# Reshaping a minibinder for an Intestinibacter tail assembly chaperone

Let's begin with the surface our binder covered on its target, a tail assembly chaperone from Intestinibacter. Picture a hydrophobic patch built from helices, with an aromatic loop at one edge and a row of acidic side chains along another. Across it lay the two helices of a 63-residue minibinder.

Here is the target, possibly one domain of the full protein: MTGKTLNINGKEYTLKFTINTMCAMEGAGIDVMNLDAIYFNMPIIRKFFYYALKSTNVKMTENKAGELMDQYIGEGHDISDILDVIMETLAESLGSKENIETDEDADEGK

And here is the starting binder: MSEVVESVSIEEIERRLGRLLAEYFRARLEYSETGSEEAKEVAKQLKRELRPLMRVWFKMEAS

The predicted pose of the binder on its target:
Amino acid sequence: MTGKTLNINGKEYTLKFTINTMCAMEGAGIDVMNLDAIYFNMPIIRKFFYYALKSTNVKMTENKAGELMDQYIGEGHDISDILDVIMETLAESLGSKENIETDEDADEGK
Amino acid sequence: MSEVVESVSIEEIERRLGRLLAEYFRARLEYSETGSEEAKEVAKQLKRELRPLMRVWFKMEAS
């Protein structure tokens, strides 16, 4: 899968969910196939971001993922942009490769 | 309406985010597997709902 790329603090990061990282998520109590059972709070959001980064960056840690979230928001993005990246990355990893764009996404486009 | 949001705890919003995300991915996969334009439109609508809800949640969390 191609994955989603982000530029944070001058570095490019590729986000992707692999079978291995989805297995690790399940071991950590996150069943990506049953999201309606999850309280989607800050620790969970950070874990999603972390696992997406770890799939392409084996040295990634949860703390570093949180720092990257802070930097991304500090560069003029908001939390909904992080959610959007997670949504697109996970959908692509689950086999839905065609992006779903809205008018808001087009306006936000880089 | 805003009054419905006022009566909801932050934990309920966090659960609603999970439910909406599950529906979003279900619609995305249906569109991908069948080409259903209805499923595509459902996914688009859910994305439109998820982004503002996430912002509301973040404001409440920061309070």
């Amino acid at each position: 899968m191609t994955g989603k790329t982000l530029n944070i603090n001058g570095k490019e990061y590729t986000l992707k969910f692999t079978i291995n990282t989805m297995c690790a998520m399940e071991g950590a109590g996150i069943d990506v196939m049953n999201l309606d059972a999850i309280y989607f709070n800050m620790p969970i959001i950070r874990k999603f971001f972390y696992y997406a980064l770890k799939s392409t960056n084996v040295k990634m840690t949860e703390n570093k993922a949180g720092e990257l979230m802070d930097q991304y928001i500090g560069e003029g993005h908001d939390i909904s942009d992080i959610l959007d990246v997670i949504m697109e990355t996970l959908a692509e990893s689950l086999g839905s490769k065609e992006n779903i764009e809205t008018d808001e996404d087009a306006d936000e486009g880089k | 309406m805003s009054e419905v949001v006022e009566s909801v705890s932050i934990e309920e919003i966090e659960r609603r985010l999970g439910r909406l995300l599950a529906e979003y991915f279900r619609a995305r996969l249906e569109y991908s597997e069948t080409g259903s334009e209805e499923a595509k439109e459902v996914a688009k609508q859910l994305k439109r709902e998820l982004r503002p809800l996430m912002r509301v949640w973040f404001k409440m969390e920061a309070s």

Every structure and binding effect was computed rather than measured, so any could be mistaken. Each mutant was made from the running best, initially this starting design, and every swap was in the binder.

## E11S+R15M+L17M+K47R

With E11S+R15M+L17M+K47R applied, predicted binding was reduced. On the binder's first helix, S11 and M17 only grazed the target's Y39 and F40, and M15 lost the hydrogen bond to Y39. On the second, R47 kept the salt bridges to target D84 and E88 but shed lysine's other contacts. Either helix could have been responsible.

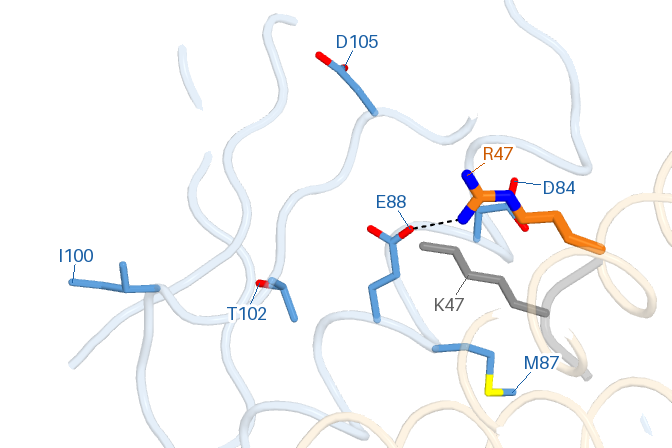
K47R is shown near target D84, E88 and D105, with the old side chain gray, the new one orange and target residues blue. Only one of the repeated predictions is pictured each time, with dashes for its possible hydrogen bonds; the description keeps to bonds found in a majority of the models.

## R15L+K44Y+L50F+R55T

The prediction for R15L+K44Y+L50F+R55T was that binding would be compromised. Binder R55 had formed salt bridges with target D78 and E104, whereas the short, neutral threonine engaged only D78. Binder L15 could not hydrogen-bond to target Y39. Those polar losses may explain the decline.

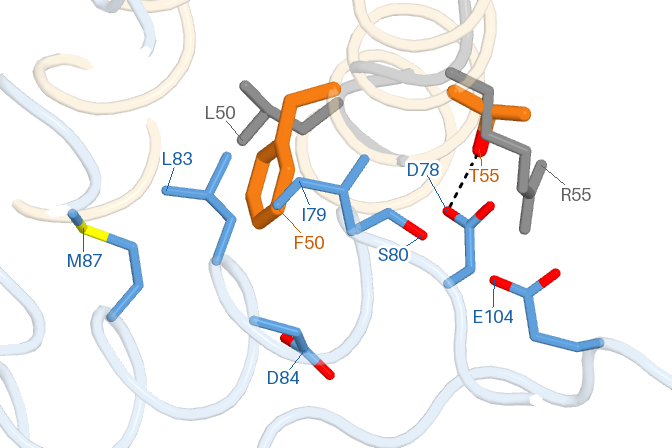
R55T and L50F appear with target D78, S80, L83 and E104.

## E11L+E14W+R28Y+K47T

With E11L+E14W+R28Y+K47T in place, modelled binding was far weaker than for the running best. No reliable pose emerged, so we can reason only from what was removed. Binder R28 and K47 had both paired with target E88, and neutralizing them together plausibly left that acidic edge without partners.

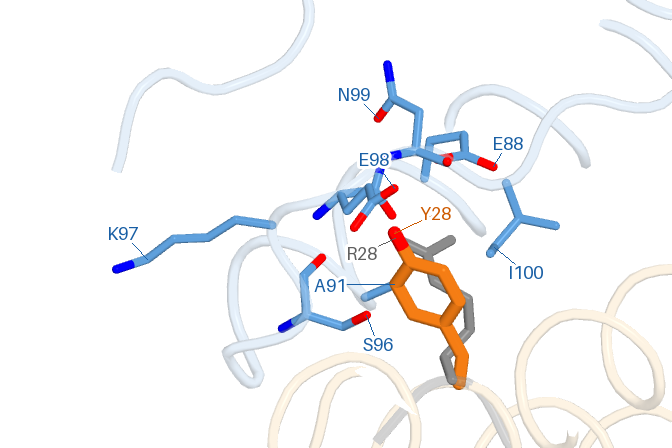
R28Y is overlaid on the earlier pose beside target E88, A91 and S96.

## R15L+L29Y+K44S+R48W

The binder bearing R15L+L29Y+K44S+R48W was predicted to stick less well than the running best. Its L29 had rested against target L94, and its K44 and R48 against target T102. None of their replacements found a lasting partner, which suggests that extra bulk at 29 and 48 bought no extra packing.

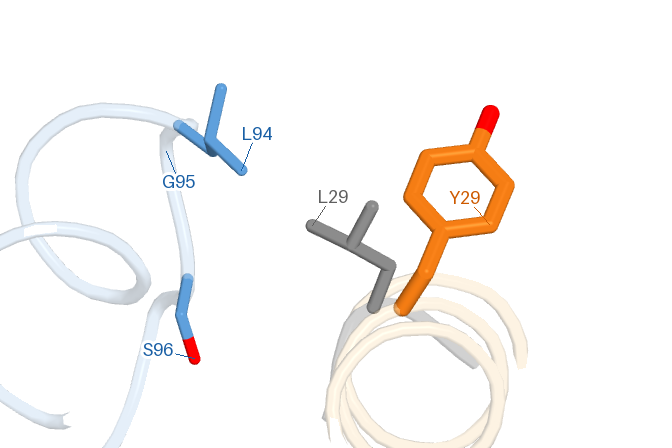
L29Y appears with target L94, G95 and S96.

## S2R+S9T+F25M+F58Y

With S2R+S9T+F25M+F58Y applied, predicted binding was enhanced, and all four swaps were carried forward. Binder M25 lay against target M87, L90 and A91, as phenylalanine had, though without the contact to L35. Binder Y58 still covered target M42 and I79, while positions 2 and 9 stayed off the interface.

Flexible methionine may have let the helices settle, since binder L50 now pressed against target L83, but no single swap can take the credit.

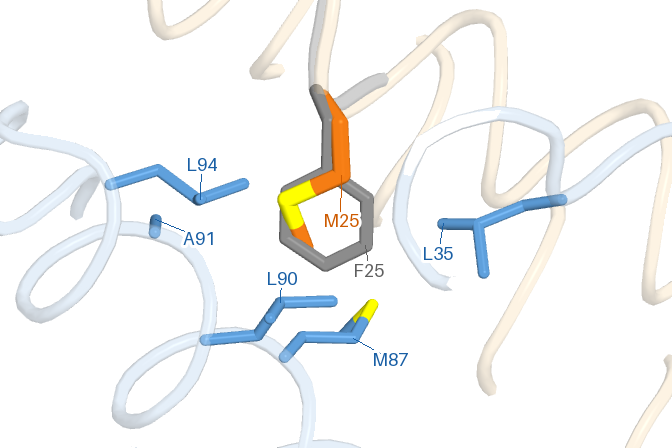
F25M appears among target L35, M87, L90 and A91.

## E14D+L17F+L29Y+Y58K

Making E14D+L17F+L29Y+Y58K was expected to compromise binding severely. The binder could not be placed with confidence. Lysine at 58 would have brought a charge to the target's hydrophobic M42 and I79, and the rings at 17 and 29 may have crowded target F40 and L94.

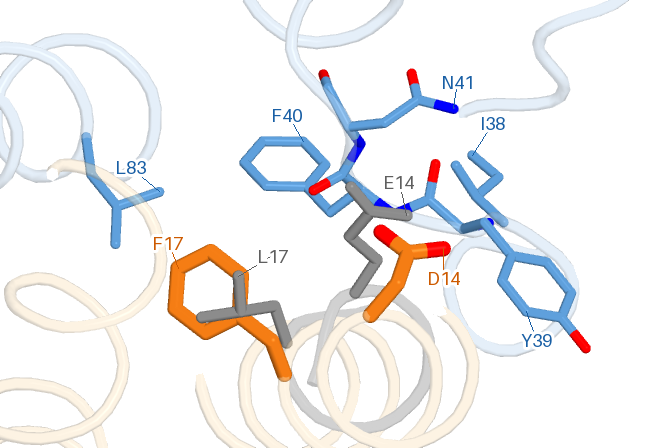
E14D and L17F are overlaid on the earlier pose near target Y39, F40 and N41.

## E14S+L21M+P52I+W57Q

With E14S+L21M+P52I+W57Q in place, computed binding was stronger, making this mutant the running best. Binder S14 kept the main-chain hydrogen bond to target F40 and added another to that residue's backbone. Binder Q57 bonded to the same backbone, giving up tryptophan's packing against target N41, M42 and I45.

Meanwhile, binder M21 reached target L83 as well as F40 and M87, binder E61 gained a bond to the backbone of target M42, and position 52 stayed clear. Satisfying the loop's backbone with polar partners is an attractive explanation, though the swaps were never separated.

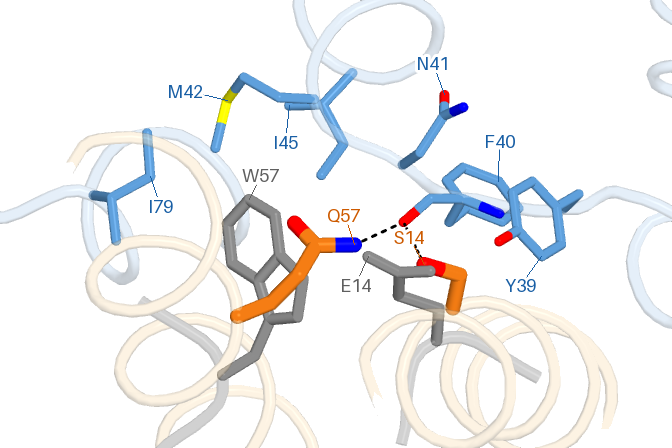
E14S and W57Q appear with target Y39, F40, N41 and M42.

## Y24K+K47L+Y58K+E61Q

The binder bearing Y24K+K47L+Y58K+E61Q was predicted to stick far worse than the running best. Its position was uncertain. Two tyrosines that had covered target M87, M42 and I79 became lysines, while the lysine serving target D84 and E88 became leucine. Charge had probably moved to where it suited the surface least.

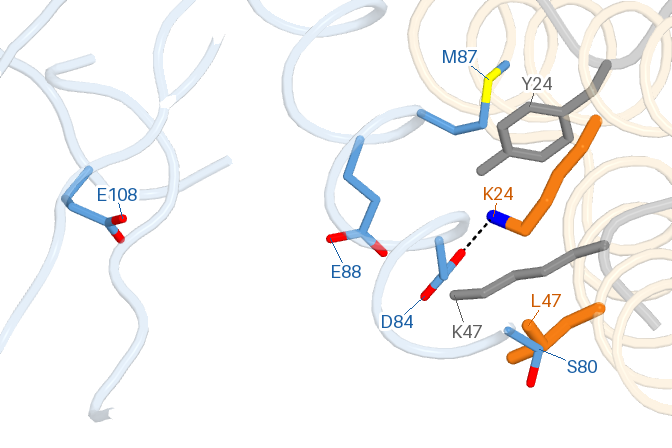
K47L and Y24K appear with target D84, M87 and E88.

## E11R+R15L+R28W+L50A

With E11R+R15L+R28W+L50A applied, modelled binding was greatly reduced. Binder positions 11 and 15 still touched target Y39, and position 50 still touched target M87. Tryptophan at 28 leaned on target A91 but could not replace arginine's salt bridge to E88, and binder Y24 lost its bond to that glutamate too. I suspect those losses mattered most.

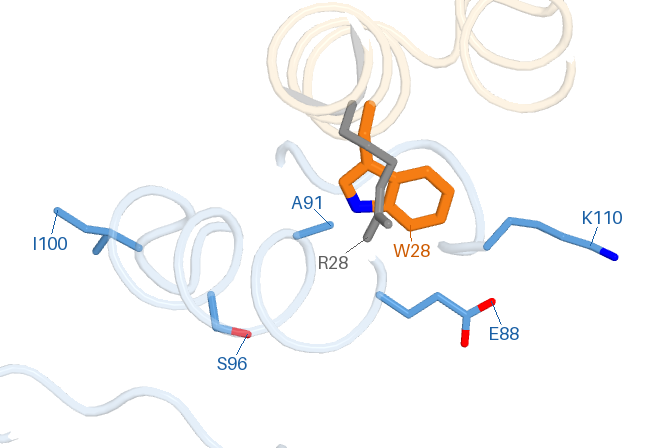
R28W appears with target E88, A91 and K110.

## R15E+M21E+E41Q+L50F

The forecast for R15E+M21E+E41Q+L50F was that binding would suffer badly. No convincing complex formed. Binder M21 had nestled among target F40, L83 and M87, and burying glutamate there would mean stripping water from a charge without offering a partner, a likely source of trouble.

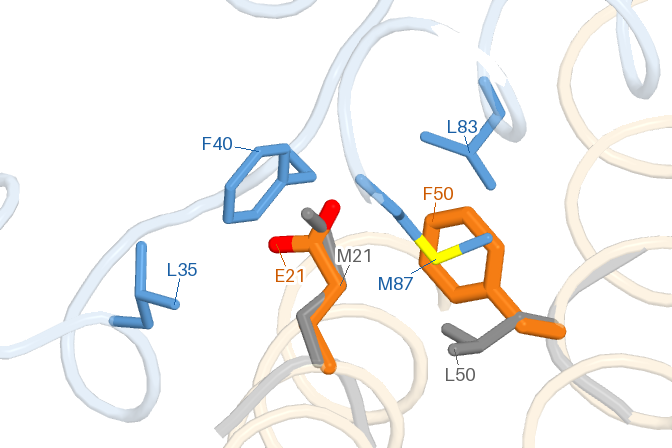
M21E and L50F are overlaid on the earlier pose among target F40, L83 and M87.

## A22N+K44A+R51N+Q57I

With A22N+K44A+R51N+Q57I in place, predicted binding was weaker than for the running best. The binder shifted, bringing its position 22 from target L35 and D36 over to Y39 and F40. Binder N51 still bonded to target S80 but lacked arginine's salt bridges to D81, D84 and E108, and binder I57 made no stable contact. The changed pose makes blame hard to assign.

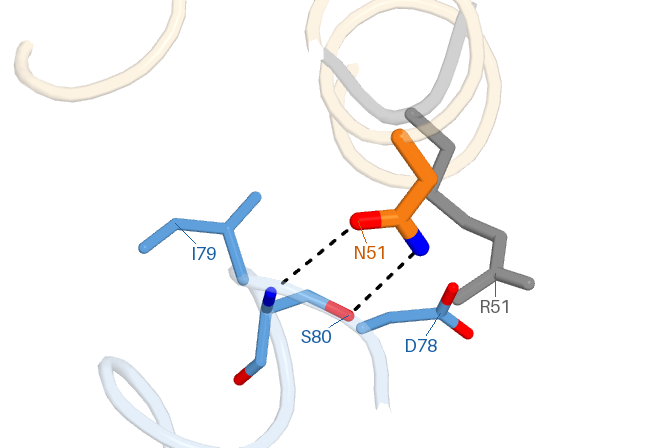
R51N appears near target D78, I79 and S80, with the old binder laid onto the new pose.

## I10V+R15L+L17E+R28L

The binder bearing I10V+R15L+L17E+R28L was expected to hold on far less well than the running best. Binder L28 found target I100, but the target's E88 again lost its bonds to positions 28 and 24. Binder E17 merely brushed target F40, where leucine had packed. Both changes looked like chemical mismatches.

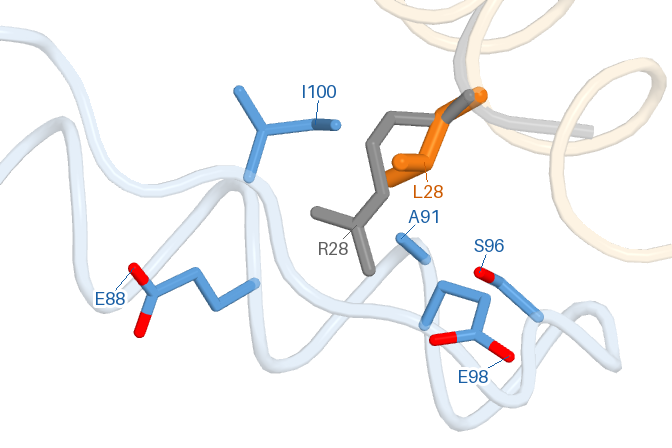
R28L appears with target E88, A91 and I100.

## S14A+K40E+R51Y+M54K

With S14A+K40E+R51Y+M54K applied, computed binding fell sharply. There was no trustworthy pose to inspect. Binder M54 had sat against target I45, I79 and L83, an unwelcoming setting for lysine. Removing the charge at 51 and the hydroxyl at 14 may have compounded the damage.

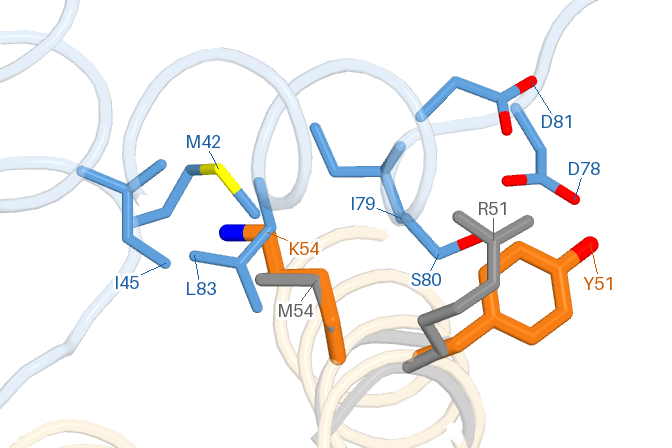
M54K and R51Y are overlaid on the earlier pose near target I45, I79, D81 and L83.

## S14D+G18S+R51D+Y58A

Making S14D+G18S+R51D+Y58A was predicted to impair binding greatly. The complex was again poorly defined. Aspartate at 51 would have faced target D81 and D84, presumably turning attraction into repulsion, while alanine at 58 offered little to cover target M42 and I79.

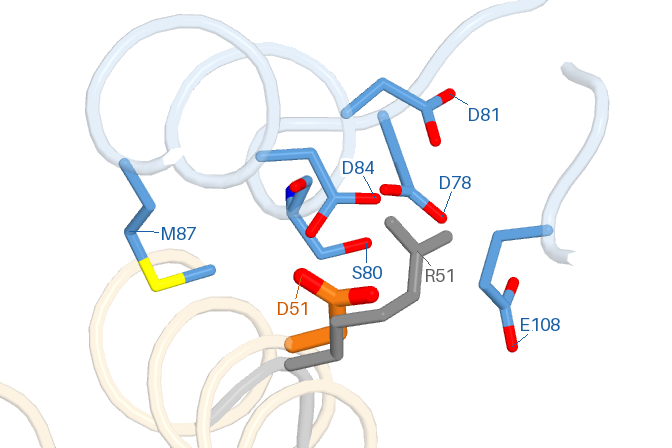
R51D is overlaid on the earlier pose beside target S80, D81, D84 and E108.

## R15F+L17V+K40R+K47L

With R15F+L17V+K40R+K47L in place, modelled binding was weaker than for the running best. Binder V17 still met target F40, but binder L47 traded the salt bridges to target D84 and E88 for contact with T102. The binder's Y24 and R51 also lost hydrogen bonds to target E88 and S80, and new packing elsewhere apparently did not compensate.

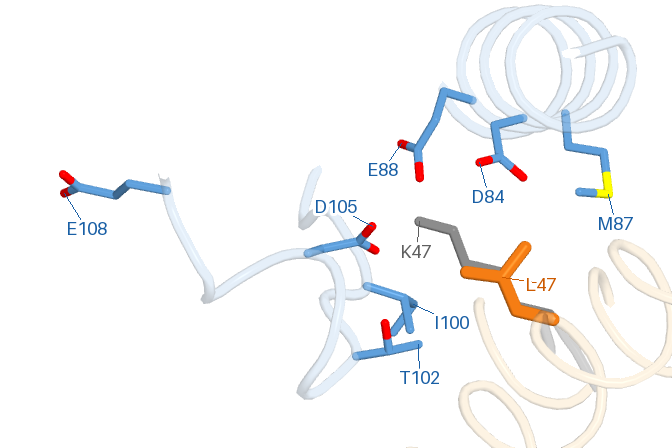
K47L appears with target D84, E88 and T102.

## Y24N+K44E+L50M+E61A

The binder bearing Y24N+K44E+L50M+E61A was predicted to stick much more poorly than the running best. Its shorter N24 still touched target M87 but no longer bonded to E88, which also lost its salt bridge to binder K47. Alanine at 61 gave up the bond to the backbone of target M42. The polar network seemed to fray in several places at once.

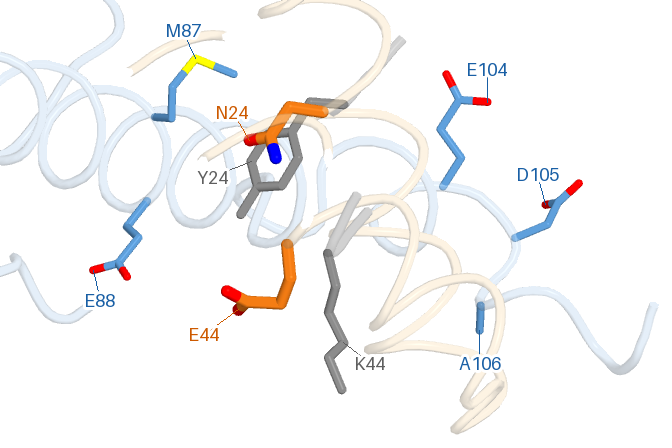
Y24N and K44E appear with target M87, E88 and D105.

## S14F+A22W+Y24V+Y58E

With S14F+A22W+Y24V+Y58E applied, expected binding dropped steeply. No dependable arrangement was found. Large rings at 14 and 22 may have collided with the target between L35 and F40, where small side chains had fitted, and glutamate at 58 would have put a charge against hydrophobic surface.

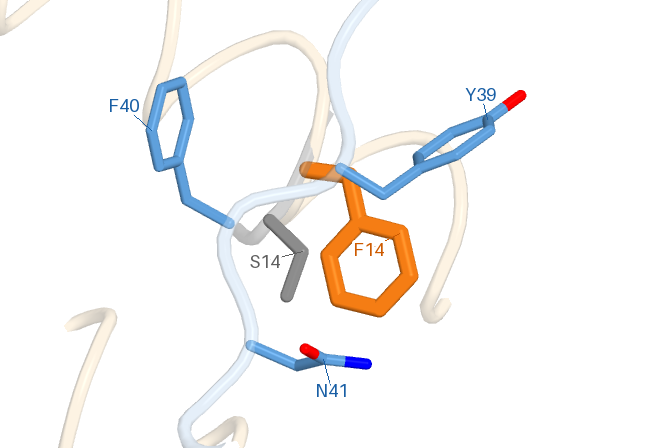
S14F is overlaid on the earlier pose beside target Y39, F40 and N41.

## What this target wants from a binder

The overall best design combined S2R+S9T+F25M+F58Y with E14S+L21M+P52I+W57Q. It was predicted to bind far better than the start, through a confidently modelled interface.

Here is its sequence: MREVVESVTIEEISRRLGRLMAEYMRARLEYSETGSEEAKEVAKQLKRELRILMRVQYKMEAS

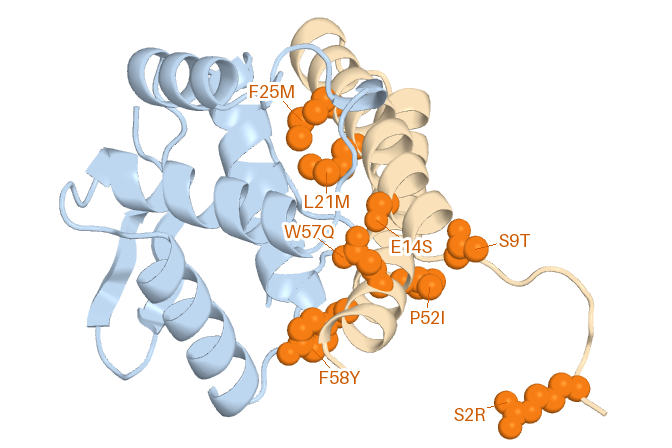
The final complex shows the target in pale blue, the binder in pale orange and side chains that differ from the start as orange spheres.

So what should you take home, remembering that the swaps always came in groups? First, the predictions favored a hydrophobic center: binder methionines at 21, 25 and 54 over target F40, I79, L83, M87 and L90, flanked by binder L17, L29 and an aromatic ring at 58.

Second, they favored positive charge along the acidic edge. Binder R28, K47, R51 and R55 paired with target D78, D81, D84 and E88, and binder Y24 added a hydrogen bond to E88.

Third, they favored polar partners for the target's loop backbone at F40 and M42, supplied by binder S14, Q57 and E61.

Finally, the predictions argued against charges at binder positions 17, 21, 54 and 58, bulky rings at 14 and 22, and swaps that deprived target E88 of its partners.